The starting design is an antibody Fv set against a helix-hairpin-helix DNA-binding motif class 1 domain-containing protein from a Latescibacteria bacterium, possibly just one domain of it. All structures and binding effects described here are computed, and none has been measured. Residues are numbered sequentially along each chain, not by an antibody convention.

Target: MIRAVEPPPADTISRKAPWGRLDLNRATEEELKDLPRIGPELARRIVSYRRENGPFRSVDDLLKVKGIGPKTLKQIRPFVEVAGK

Starting design: VH: QVQLLESGGKLVKPGGSLRLSCAASGFTYSSNQDIWIRQAPGKGLEWISYISSSGSNKIYADSLMGRFTISRDNAKNSLYLQMNSLRTEDTAVYYCARRNLSLRDRQRGEEYPLHWGQGTLVTVSS VL: DIVMTQSPLSLPVTPGEPASISCRSSQSLVDIFGNDQLEWYLQKPGQSPQLLIYLASKRASGVPDRFSGSGSGTDFTLKISRVEAEDAGVYYCMQPLELPVTFGGGTKVEIK

This is the structural model for those sequences.
């Protein structure tokens, strides 16, 4: 049995994490509009991006969504999560 | 009406394995962040595992020493805890609990806290 | 991990009299929205824990107004203005601010 034996190494998963972050791969447009700096248009773009390109692999993939730059990402990051984050 | 209902608790011998299930219903928001909590007889409450809404991020208490695996099936609205190499000290009532996240409600100070199941008893004994 | 410390460990109370339970956290429980992430639970004998207070001071649905929560940051108090027989049990505080979720050690309220 491949995975029965060990948890992920500590250096890949934090044992402490803020709780209550929005999952970018499951959130609806309405829920995404609750994020700082995210209006109806950007929320729509986030949902369209994951539909067209597959699930986000990290929070940093938000930079690939038109209209989301580093400043906006910095403000959103505390409120969102994806695989491994 | 939101509901979490655990099942699968029973008597098992040390070294055995057991899978617990938690069926969820009635939750309106899409982001569901789930945990397992246990309580040994006469003892306090202990968080043991977390799983993210997508299922891609999992965290375990160090006390489990890699013996348990949390998982979810979002199509079935179900959460699972696979328990292997069970020991007598794993005897406890096991609760699933869920944060059904709304950032709007949280920002307003109106987010309802964790929702808890009723618990399922696991007994590990010779 | 955030350590939650409750006092007293045991609290015998005469029916009709007030009770007060303290919970202290090893670090601030204020979240990024300014809310105190602190919950109080009552576990009656033979039952699952039931929520009494959330966000430090808000009563859960169906909880009598004799229960009140107060405090902020790291110091929190649960008060029962007039203890009734059905209030007997173990009270726990819990922080849901970050993982791992952590609980106080419990305060056993006994009715004399």
């Amino acid at each position: 049995m491949i995975r029965a034996v060990e948890p992920p190494p500590a250096d890949t998963i934090s044992r402490k994490a803020p709780w209550g972050r929005l999952d970018l791969n499951r959130a609806t447009e309405e829920e995404l509009k609750d994020l700082p700096r995210i209006g109806p248009e950007l929320a729509r773009r986030i949902v369209s991006y994951r539909r067209e390109n597959g699930p986000f692999r990290s929070v940093d993939d938000l930079l690939k969504v038109k209209g989301i730059g580093p400043k906006t990402l910095k403000q959103i990051r505390p409120f969102v999560e994806v695989a491994g984050k | 009406q939101v509901q979490l209902l655990e099942s699968g608790g029973k008597l098992v011998k040390p070294g055995g394995s057991l899978r617990l299930s938690c069926a969820a219903s009635g939750f309106t928001y899409s982001s569901n962040q789930d945990i397992w909590i246990r309580q040994a007889p006469g003892k306090g409450l202990e968080w043991i595992s977390y799983i993210s809404s997508s299922g891609s991020n999992k965290i375990y208490a160090d006390s489990l020493m890699g013996r348990f695996t949390i998982s979810r099936d979002n199509a079935k609205n179900s959460l699972y805890l696979q328990m292997n190499s069970l020991r007598t000290e794993d005897t406890a009532v096991y609760y699933c609990a869920r944060r059904n996240l709304s950032l709007r409600d949280r920002q307003r100070g109106e987010e309802y806290p964790l929702h808890w199941g009723q618990g399922t008893l696991v007994t590990v004994s010779s | 991990d955030i350590v939650m410390t409750q006092s007293p460990l045991s609290l015998p109370v005469t029916p009709g009299e007030p009770a007060s339970i303290s919970c202290r956290s090893s670090q601030s429980l204020v979240d990024i929205f300014g809310n105190d992430q602190l919950e109080w639970y009552l576990q009656k004998p033979g039952q699952s824990p039931q929520l009494l207070i959330y966000l430090a001071s808000k009563r859960a649905s169906g909880v009598p107004d004799r229960f009140s929560g107060s405090g902020s940051g790291t110091d929190f108090t649960l008060k029962i203005s007039r203890v009734e027989a059905e209030d007997a049990g173990v009270y726990y505080c819990m922080q849901p601010l970050e993982l791992p979720v952590t609980f106080g050690g419990g305060t056993k309220v006994e009715i004399k």

The Fv gathers around target W19, a loop tryptophan, with heavy-chain Q33, I35, R99 and L114 and light-chain P96, L99 and V101. Heavy-chain Q33 hydrogen bonds to the backbone of target G20, while light-chain L97 and L99 pair backbone to backbone with target W19 and A17. Nearby, heavy-chain L103 lies against target D34, L35 and F79, and light-chain I32 and F33 also meet F79. Each variant is built on the running best, initially this design, and compared with it.

What happens with heavy-chain R99V+R106E and light-chain I32L? R99 rests on target W19, R106 grazes it, and I32 meets target F79.

Result: Predicted binding is weaker, and the variant has no reliable pose. Shortening one neighbor of W19 while reversing the charge of another may unsettle that site, but the mutations cannot be separated.

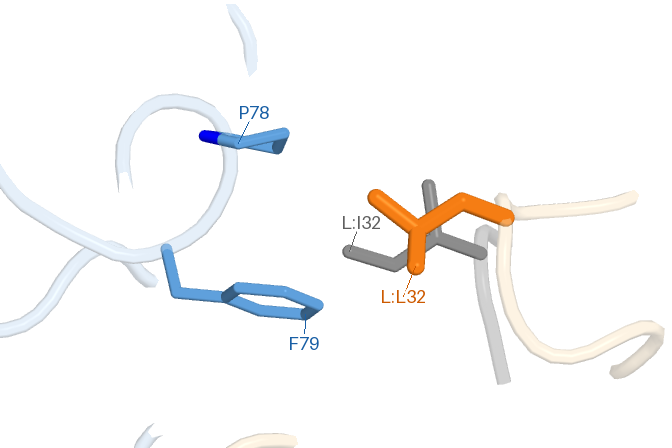
Light-chain I32L, laid onto the earlier pose, by target P78 and F79, with the old side chain gray, the new one orange and target residues blue. In every panel, a dashed line is a polar contact in that particular model; a bond that most other predictions lack is treated as absent in the text.

How does heavy-chain S52T+S53L fare? Neither CDR-H2 serine touches the target consistently.

Result: The pair is predicted to be harmful. Its placement is uncertain, so contacts offer no explanation, though the loop may lack room for larger side chains.

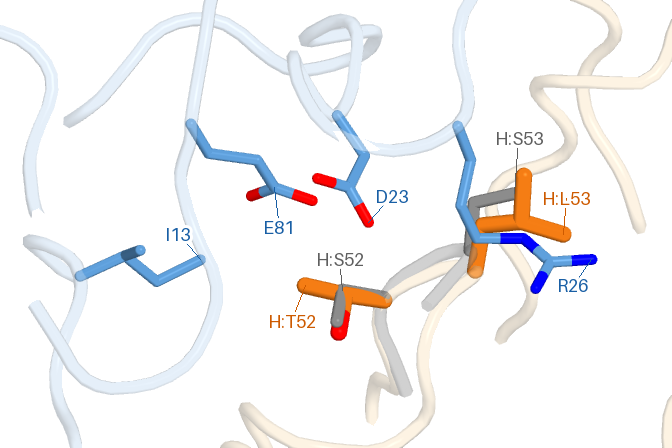
Heavy-chain S52T+S53L near target I13, D23, R26 and E81.

What about heavy-chain Y29F+Y112G with light-chain I32F? The tyrosines have no steady target contact, and I32 lies on target F79.

Result: Predicted binding is essentially unchanged, and the starting design stays. In a shifted pose, F32 covers target P78 and F79, and its backbone hydrogen bonds to target R15 and K16. Light-chain L99 loses its bond to target A17, perhaps offsetting the gain.

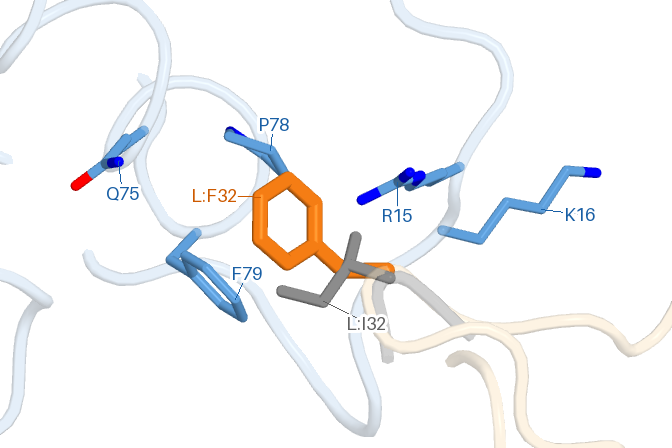
Light-chain I32F by target R15, K16, P78 and F79, with the old binder laid onto the new pose.

What follows from heavy-chain L114F with light-chain P100G? L114 sits against target W19, and P100 brushes target K16.

Result: The combination is predicted to be neutral and is not kept. The binder moves, and F114, heavy-chain I35 and light-chain V101 all leave W19. Target R15 gains backbone bonds with light-chain G100 and L99 and a salt bridge with light-chain D1, apparently an even trade.

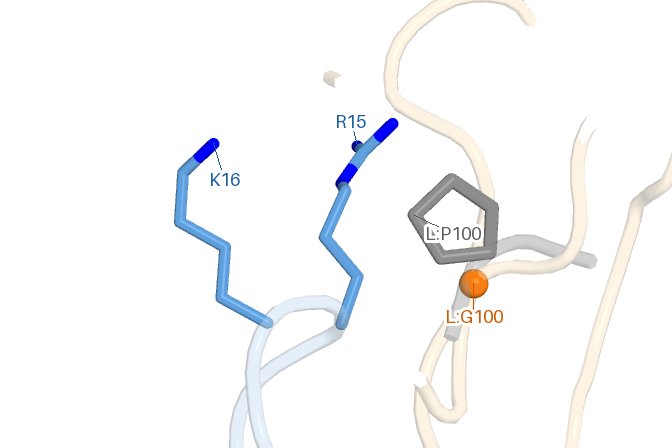
Light-chain P100G beside target R15 and K16.

What does heavy-chain L101F+D105E+Q107R do? Of these CDR-H3 residues, L101 just reaches target G20, and the others make no lasting contact.

Result: Predicted binding is improved, and this becomes the running best. The pose shifts, costing the bond between light-chain L99 and target A17, but F101 spreads over target G20, R21 and L22. A flat ring suits the exposed backbone at a glycine. Since E105 and R107 make no steady contact, F101 is the likeliest contributor, though it is not tested alone.

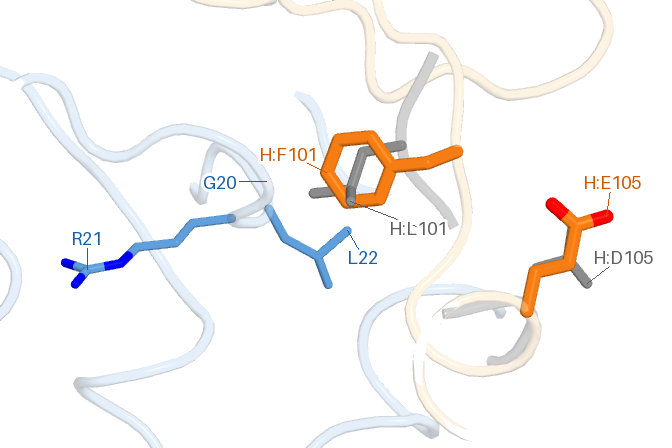
Heavy-chain L101F+D105E with target G20, R21 and L22.

How about heavy-chain I59L+L114F with light-chain P100D? Only L114 has a steady partner, target W19.

Result: Predicted binding is much weaker, with no dependable pose. L114F appeared earlier in a neutral variant, so the other mutations or the changed background may be responsible.

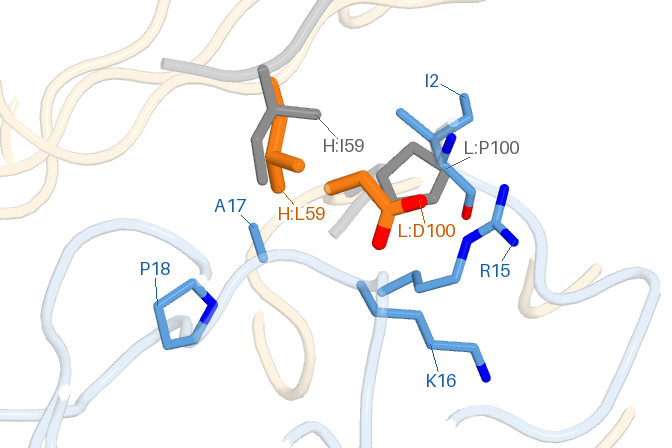
Heavy-chain I59L and light-chain P100D, laid onto the earlier pose, near target R15, K16, A17 and P18.

What comes of heavy-chain S30G+S53T+L103I? In the running best, S30 hydrogen bonds to target E31, S53 rests on target D23, and L103 contacts target L22, D34, L35 and F79.

Result: The calculation strongly disfavors this variant and cannot place it with confidence. Glycine removes a bonding hydroxyl, while threonine and isoleucine branch close to the backbone, and any of these could spoil the fit.

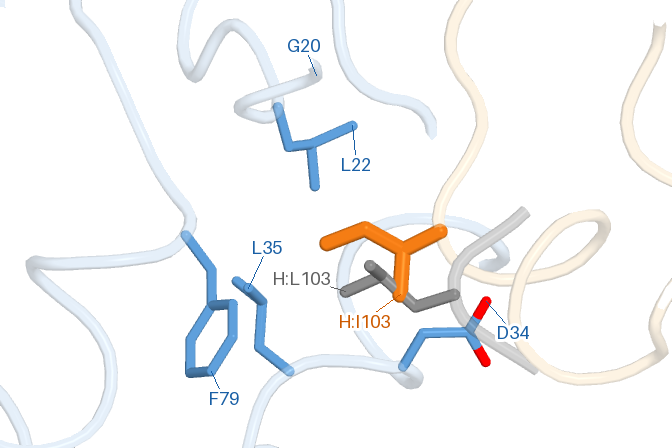
Heavy-chain L103I among target L22, D34, L35 and F79.

What is the effect of heavy-chain Y50R+S54D? Y50 lies against target W19 and hydrogen bonds to target E81, while S54 skims target D23.

Result: The pair is predicted to be very harmful, and no clear pose emerges. Plausibly, arginine is a poor substitute for the ring beside W19, or the new aspartate repels D23.

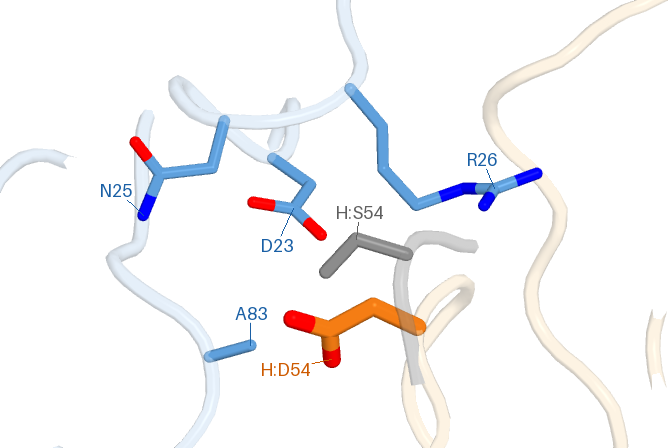
Heavy-chain S54D near target D23, N25 and R26.

What happens with heavy-chain S54G and light-chain P96T? S54 lightly touches target D23, and the backbone of P96 bonds to target W19.

Result: Predicted binding is stronger, and both mutations are carried forward. G54 grazes target D23 and R26, and T96 now packs against W19. Heavy-chain Q33 gains a hydrogen bond to W19, and light-chain L99 recovers its bond to target A17. Removing a side chain and a rigid proline may let both loops settle.

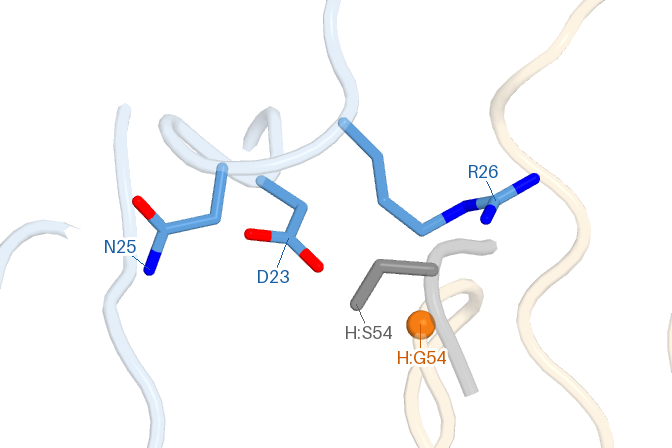
Heavy-chain S54G near target D23, N25 and R26.

How does heavy-chain Y50I+L103N fare? Y50 contacts target W19, and L103 contacts target L22 and L35.

Result: Predicted binding is greatly reduced, and the pose is unresolved. The variant loses an aromatic neighbor of W19 and puts a polar amide where two target leucines offer no side-chain hydrogen bonds. Either could be costly.

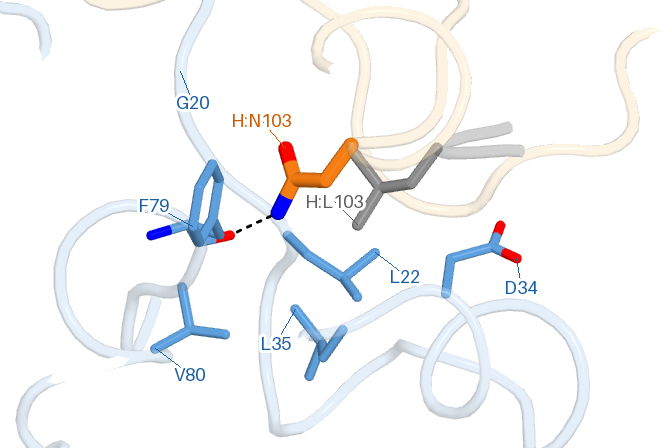
Heavy-chain L103N among target L22, D34, L35 and F79.

What about heavy-chain Q33E+R99L+Y112Q? Q33 lies on target W19 and hydrogen bonds to it, to target E81 and to the backbone of target G20 and R21. R99 touches W19 and G20 and bonds to the W19 backbone. Y112 has no regular partner.

Result: This set is predicted to be highly beneficial and becomes the running best. E33 keeps the W19 packing and the G20 and R21 bonds, L99 packs against W19, and Q112 stays clear. Heavy-chain S30 gains a hydrogen bond with target R26, and heavy-chain S31 and G54 gain bonds with target D23. Some contacts go, including heavy-chain L103 on target L22.

A carboxylate is a good acceptor for backbone NH groups, and leucine may cover the tryptophan without the cost of burying a charge, reaching farther than the valine tried earlier. No single mutation can be given the credit.

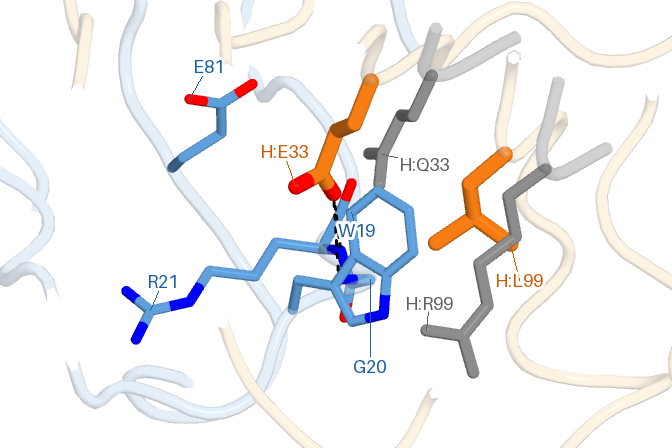
Heavy-chain Q33E+R99L with target W19, G20, R21 and E81.

What follows from heavy-chain F101P+R107Q with light-chain L99I? F101 covers target G20, R21 and L22, and R107 now bonds to the backbone of target D34. Light-chain L99 contacts target W19 and pairs with the backbone of target A17.

Result: The variant is predicted to be severely deleterious and finds no convincing pose. Proline removes the broad ring and constrains CDR-H3, a plausible cause among several.

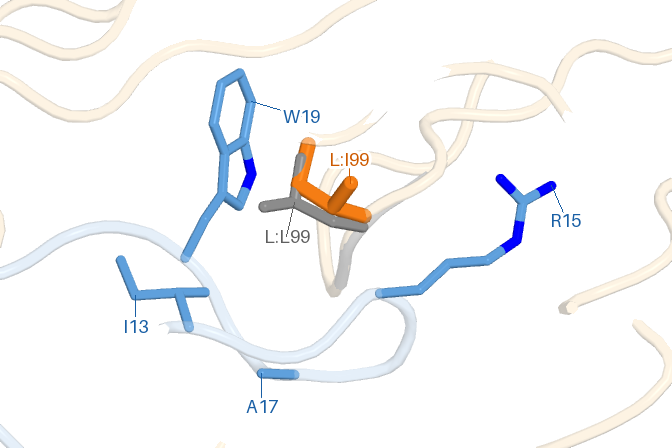
Light-chain L99I, laid onto the earlier pose, near target A17 and W19.

What does heavy-chain E33W+S52D with light-chain L97N do? E33 touches target W19 and bonds to the backbone of target G20 and R21. S52 bonds to target E81, and L97 brushes target P18 and W19.

Result: Predicted binding is reduced. W33 packs more widely but loses the G20 bond, D52 brings a negative charge close to E81, and N97 remains peripheral. Bonds from heavy-chain G54 to target D23 and light-chain T96 to W19 also vanish. The extra packing probably cannot repay the repulsion and lost bonds.

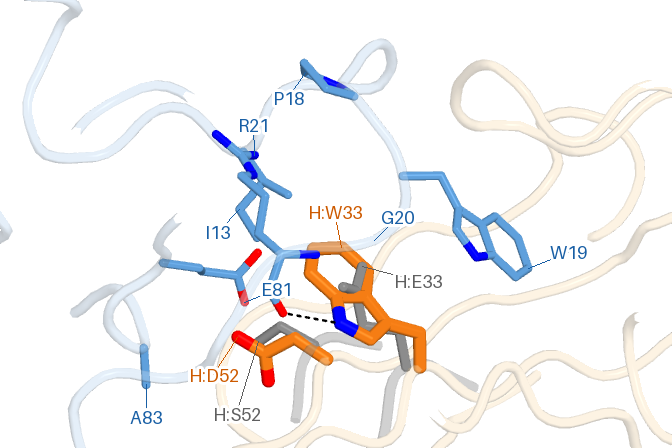
Heavy-chain E33W+S52D with target W19, G20, R21 and E81.

How about heavy-chain S31G+S52N with light-chain L97M? S31 rests on target L22 and bonds to the backbone of target D23. S52 bonds to target E81, and L97 skims target P18 and W19.

Result: Predicted binding is far weaker. N52 still bonds to E81 and M97 still grazes W19, but G31 loses hold of the target. Heavy-chain S53 and G54 lose their D23 contacts, and heavy-chain S30 its bond to the backbone of target R26. The S31 hydroxyl may help hold this whole patch together.

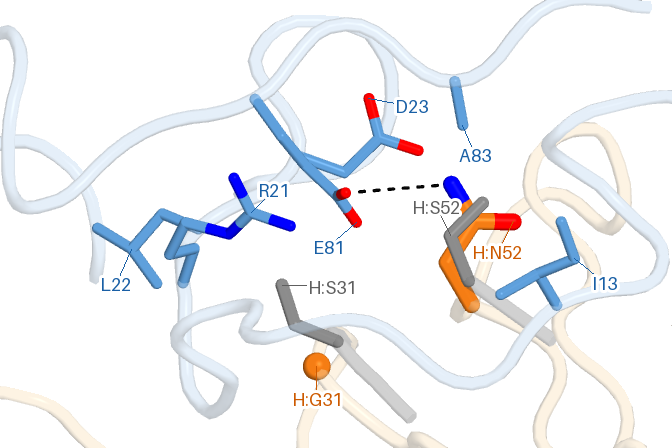
Heavy-chain S31G+S52N near target L22, D23 and E81.

What comes of heavy-chain S31W+G54Y with light-chain L97F? S31 touches target L22, both S31 and G54 bond to target D23, and L97 lies at the edge of target P18 and W19.

Result: These mutations are strongly disfavored by the calculation. W31 reaches target L22, D23, R26, A27 and E31, Y54 leans on R26, and F97 stays marginal. Yet the pose shifts, the D23 bonds disappear, and heavy-chain S30 lets go of R26. Large rings seem to displace a close polar fit.

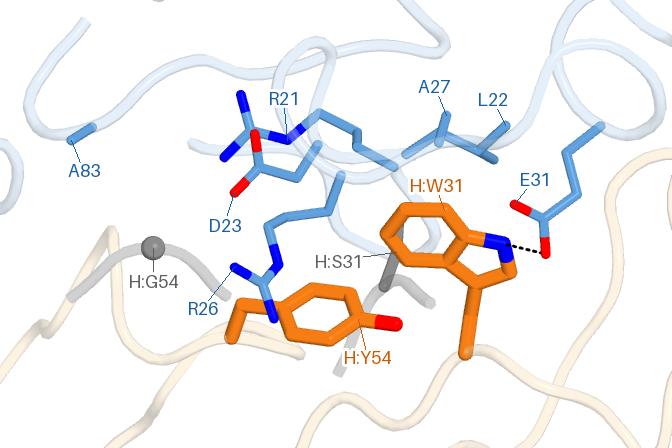
Heavy-chain S31W+G54Y with target L22, D23, R26, A27 and E31.

What is the effect of heavy-chain S56N+L99Y with light-chain I32L? S56 contacts target A83 and bonds to the backbone of target G84. L99 sits on target W19, and I32 on target F79.

Result: Predicted binding drops sharply. N56 loses the G84 bond, L32 hardly reaches F79, and Y99 extends to target G20. The binder shifts, bringing light-chain E98 onto target K16 and taking heavy-chain I59 off target I13. Tyrosine may crowd the W19 site, though the other losses could matter as much.

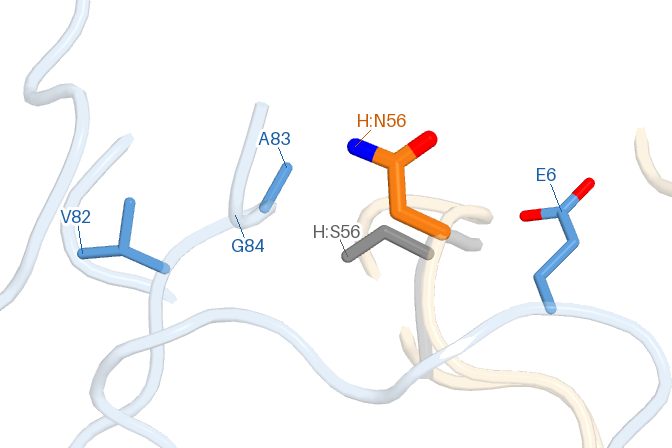
Heavy-chain S56N near target V82, A83 and G84.

What happens with heavy-chain F101P and light-chain L99I when heavy-chain R107 is retained? As before, F101 covers target G20, R21 and L22, and light-chain L99 engages target A17 and W19.

Result: This pair is also predicted to be very harmful, so the damage does not require R107Q. I99 preserves the leucine's contacts, whereas P101 has no stable contact. The pose moves, and heavy-chain S30, E33 and S53 lose contacts with target R26, R21 and D23, respectively. Loss of the phenylalanine is the likelier cause.

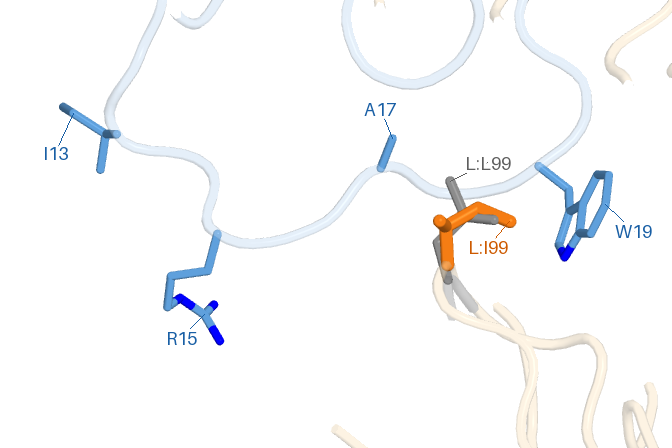
Light-chain L99I near target I13, R15, A17 and W19.

How does heavy-chain S31N+R106F+P113I fare? S31 engages target L22 and D23, R106 bonds to the backbone of target W19, and P113 has no consistent contact.

Result: Predicted binding is much reduced, with no trustworthy pose. Phenylalanine cannot supply arginine's side-chain hydrogen bond, and asparagine may fit poorly in the serine's place, but neither effect is isolated.

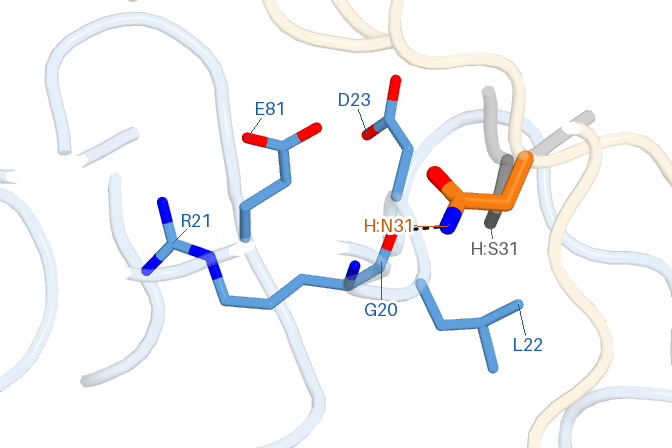
Heavy-chain S31N near target R21, L22 and D23.

The best design overall is therefore the one completed by Q33E+R99L+Y112Q. It carries heavy-chain Q33E+S54G+R99L+L101F+D105E+Q107R+Y112Q and light-chain P96T. Its interface is modelled with confidence, and its predicted binding is far stronger than the starting design's.

Final design: VH: QVQLLESGGKLVKPGGSLRLSCAASGFTYSSNEDIWIRQAPGKGLEWISYISSGGSNKIYADSLMGRFTISRDNAKNSLYLQMNSLRTEDTAVYYCARLNFSLRERRRGEEQPLHWGQGTLVTVSS VL: DIVMTQSPLSLPVTPGEPASISCRSSQSLVDIFGNDQLEWYLQKPGQSPQLLIYLASKRASGVPDRFSGSGSGTDFTLKISRVEAEDAGVYYCMQTLELPVTFGGGTKVEIK

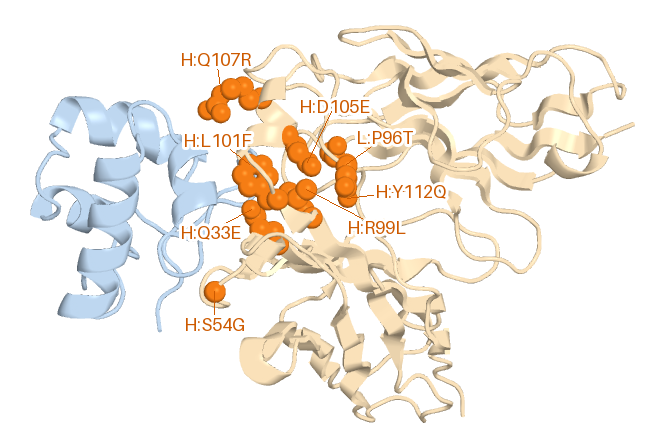
The whole final complex, with the target pale blue, the binder pale orange and side chains that differ from the start as orange spheres.

What, then, does this target want? The predictions, drawn from mutations tested in groups, favor a largely nonpolar enclosure for target W19, made of heavy-chain I35, Y50, L99 and L114 and light-chain L99 and V101. Along the adjoining target loop, they favor an acceptor at heavy-chain 33 for the G20 and R21 backbone and an aromatic ring at heavy-chain 101 over G20 to L22. Heavy-chain L103 suits the patch at target L35 and F79, with light-chain I32 and F33 also covering F79.

Small residues, heavy-chain S30, S31, S52, S53, G54 and S56, are favored along target D23, R26, E31, E81 and G84. Charged partners complete the rim: heavy-chain R104 pairs with target E30 and D34, and light-chain D1 with target R15. The calculation disfavors variants that add bulk among those small residues, strip the hydroxyl from heavy-chain 30 or 31, place aspartate beside target D23 or E81, put proline at heavy-chain 101, or replace heavy-chain Y50 or L103.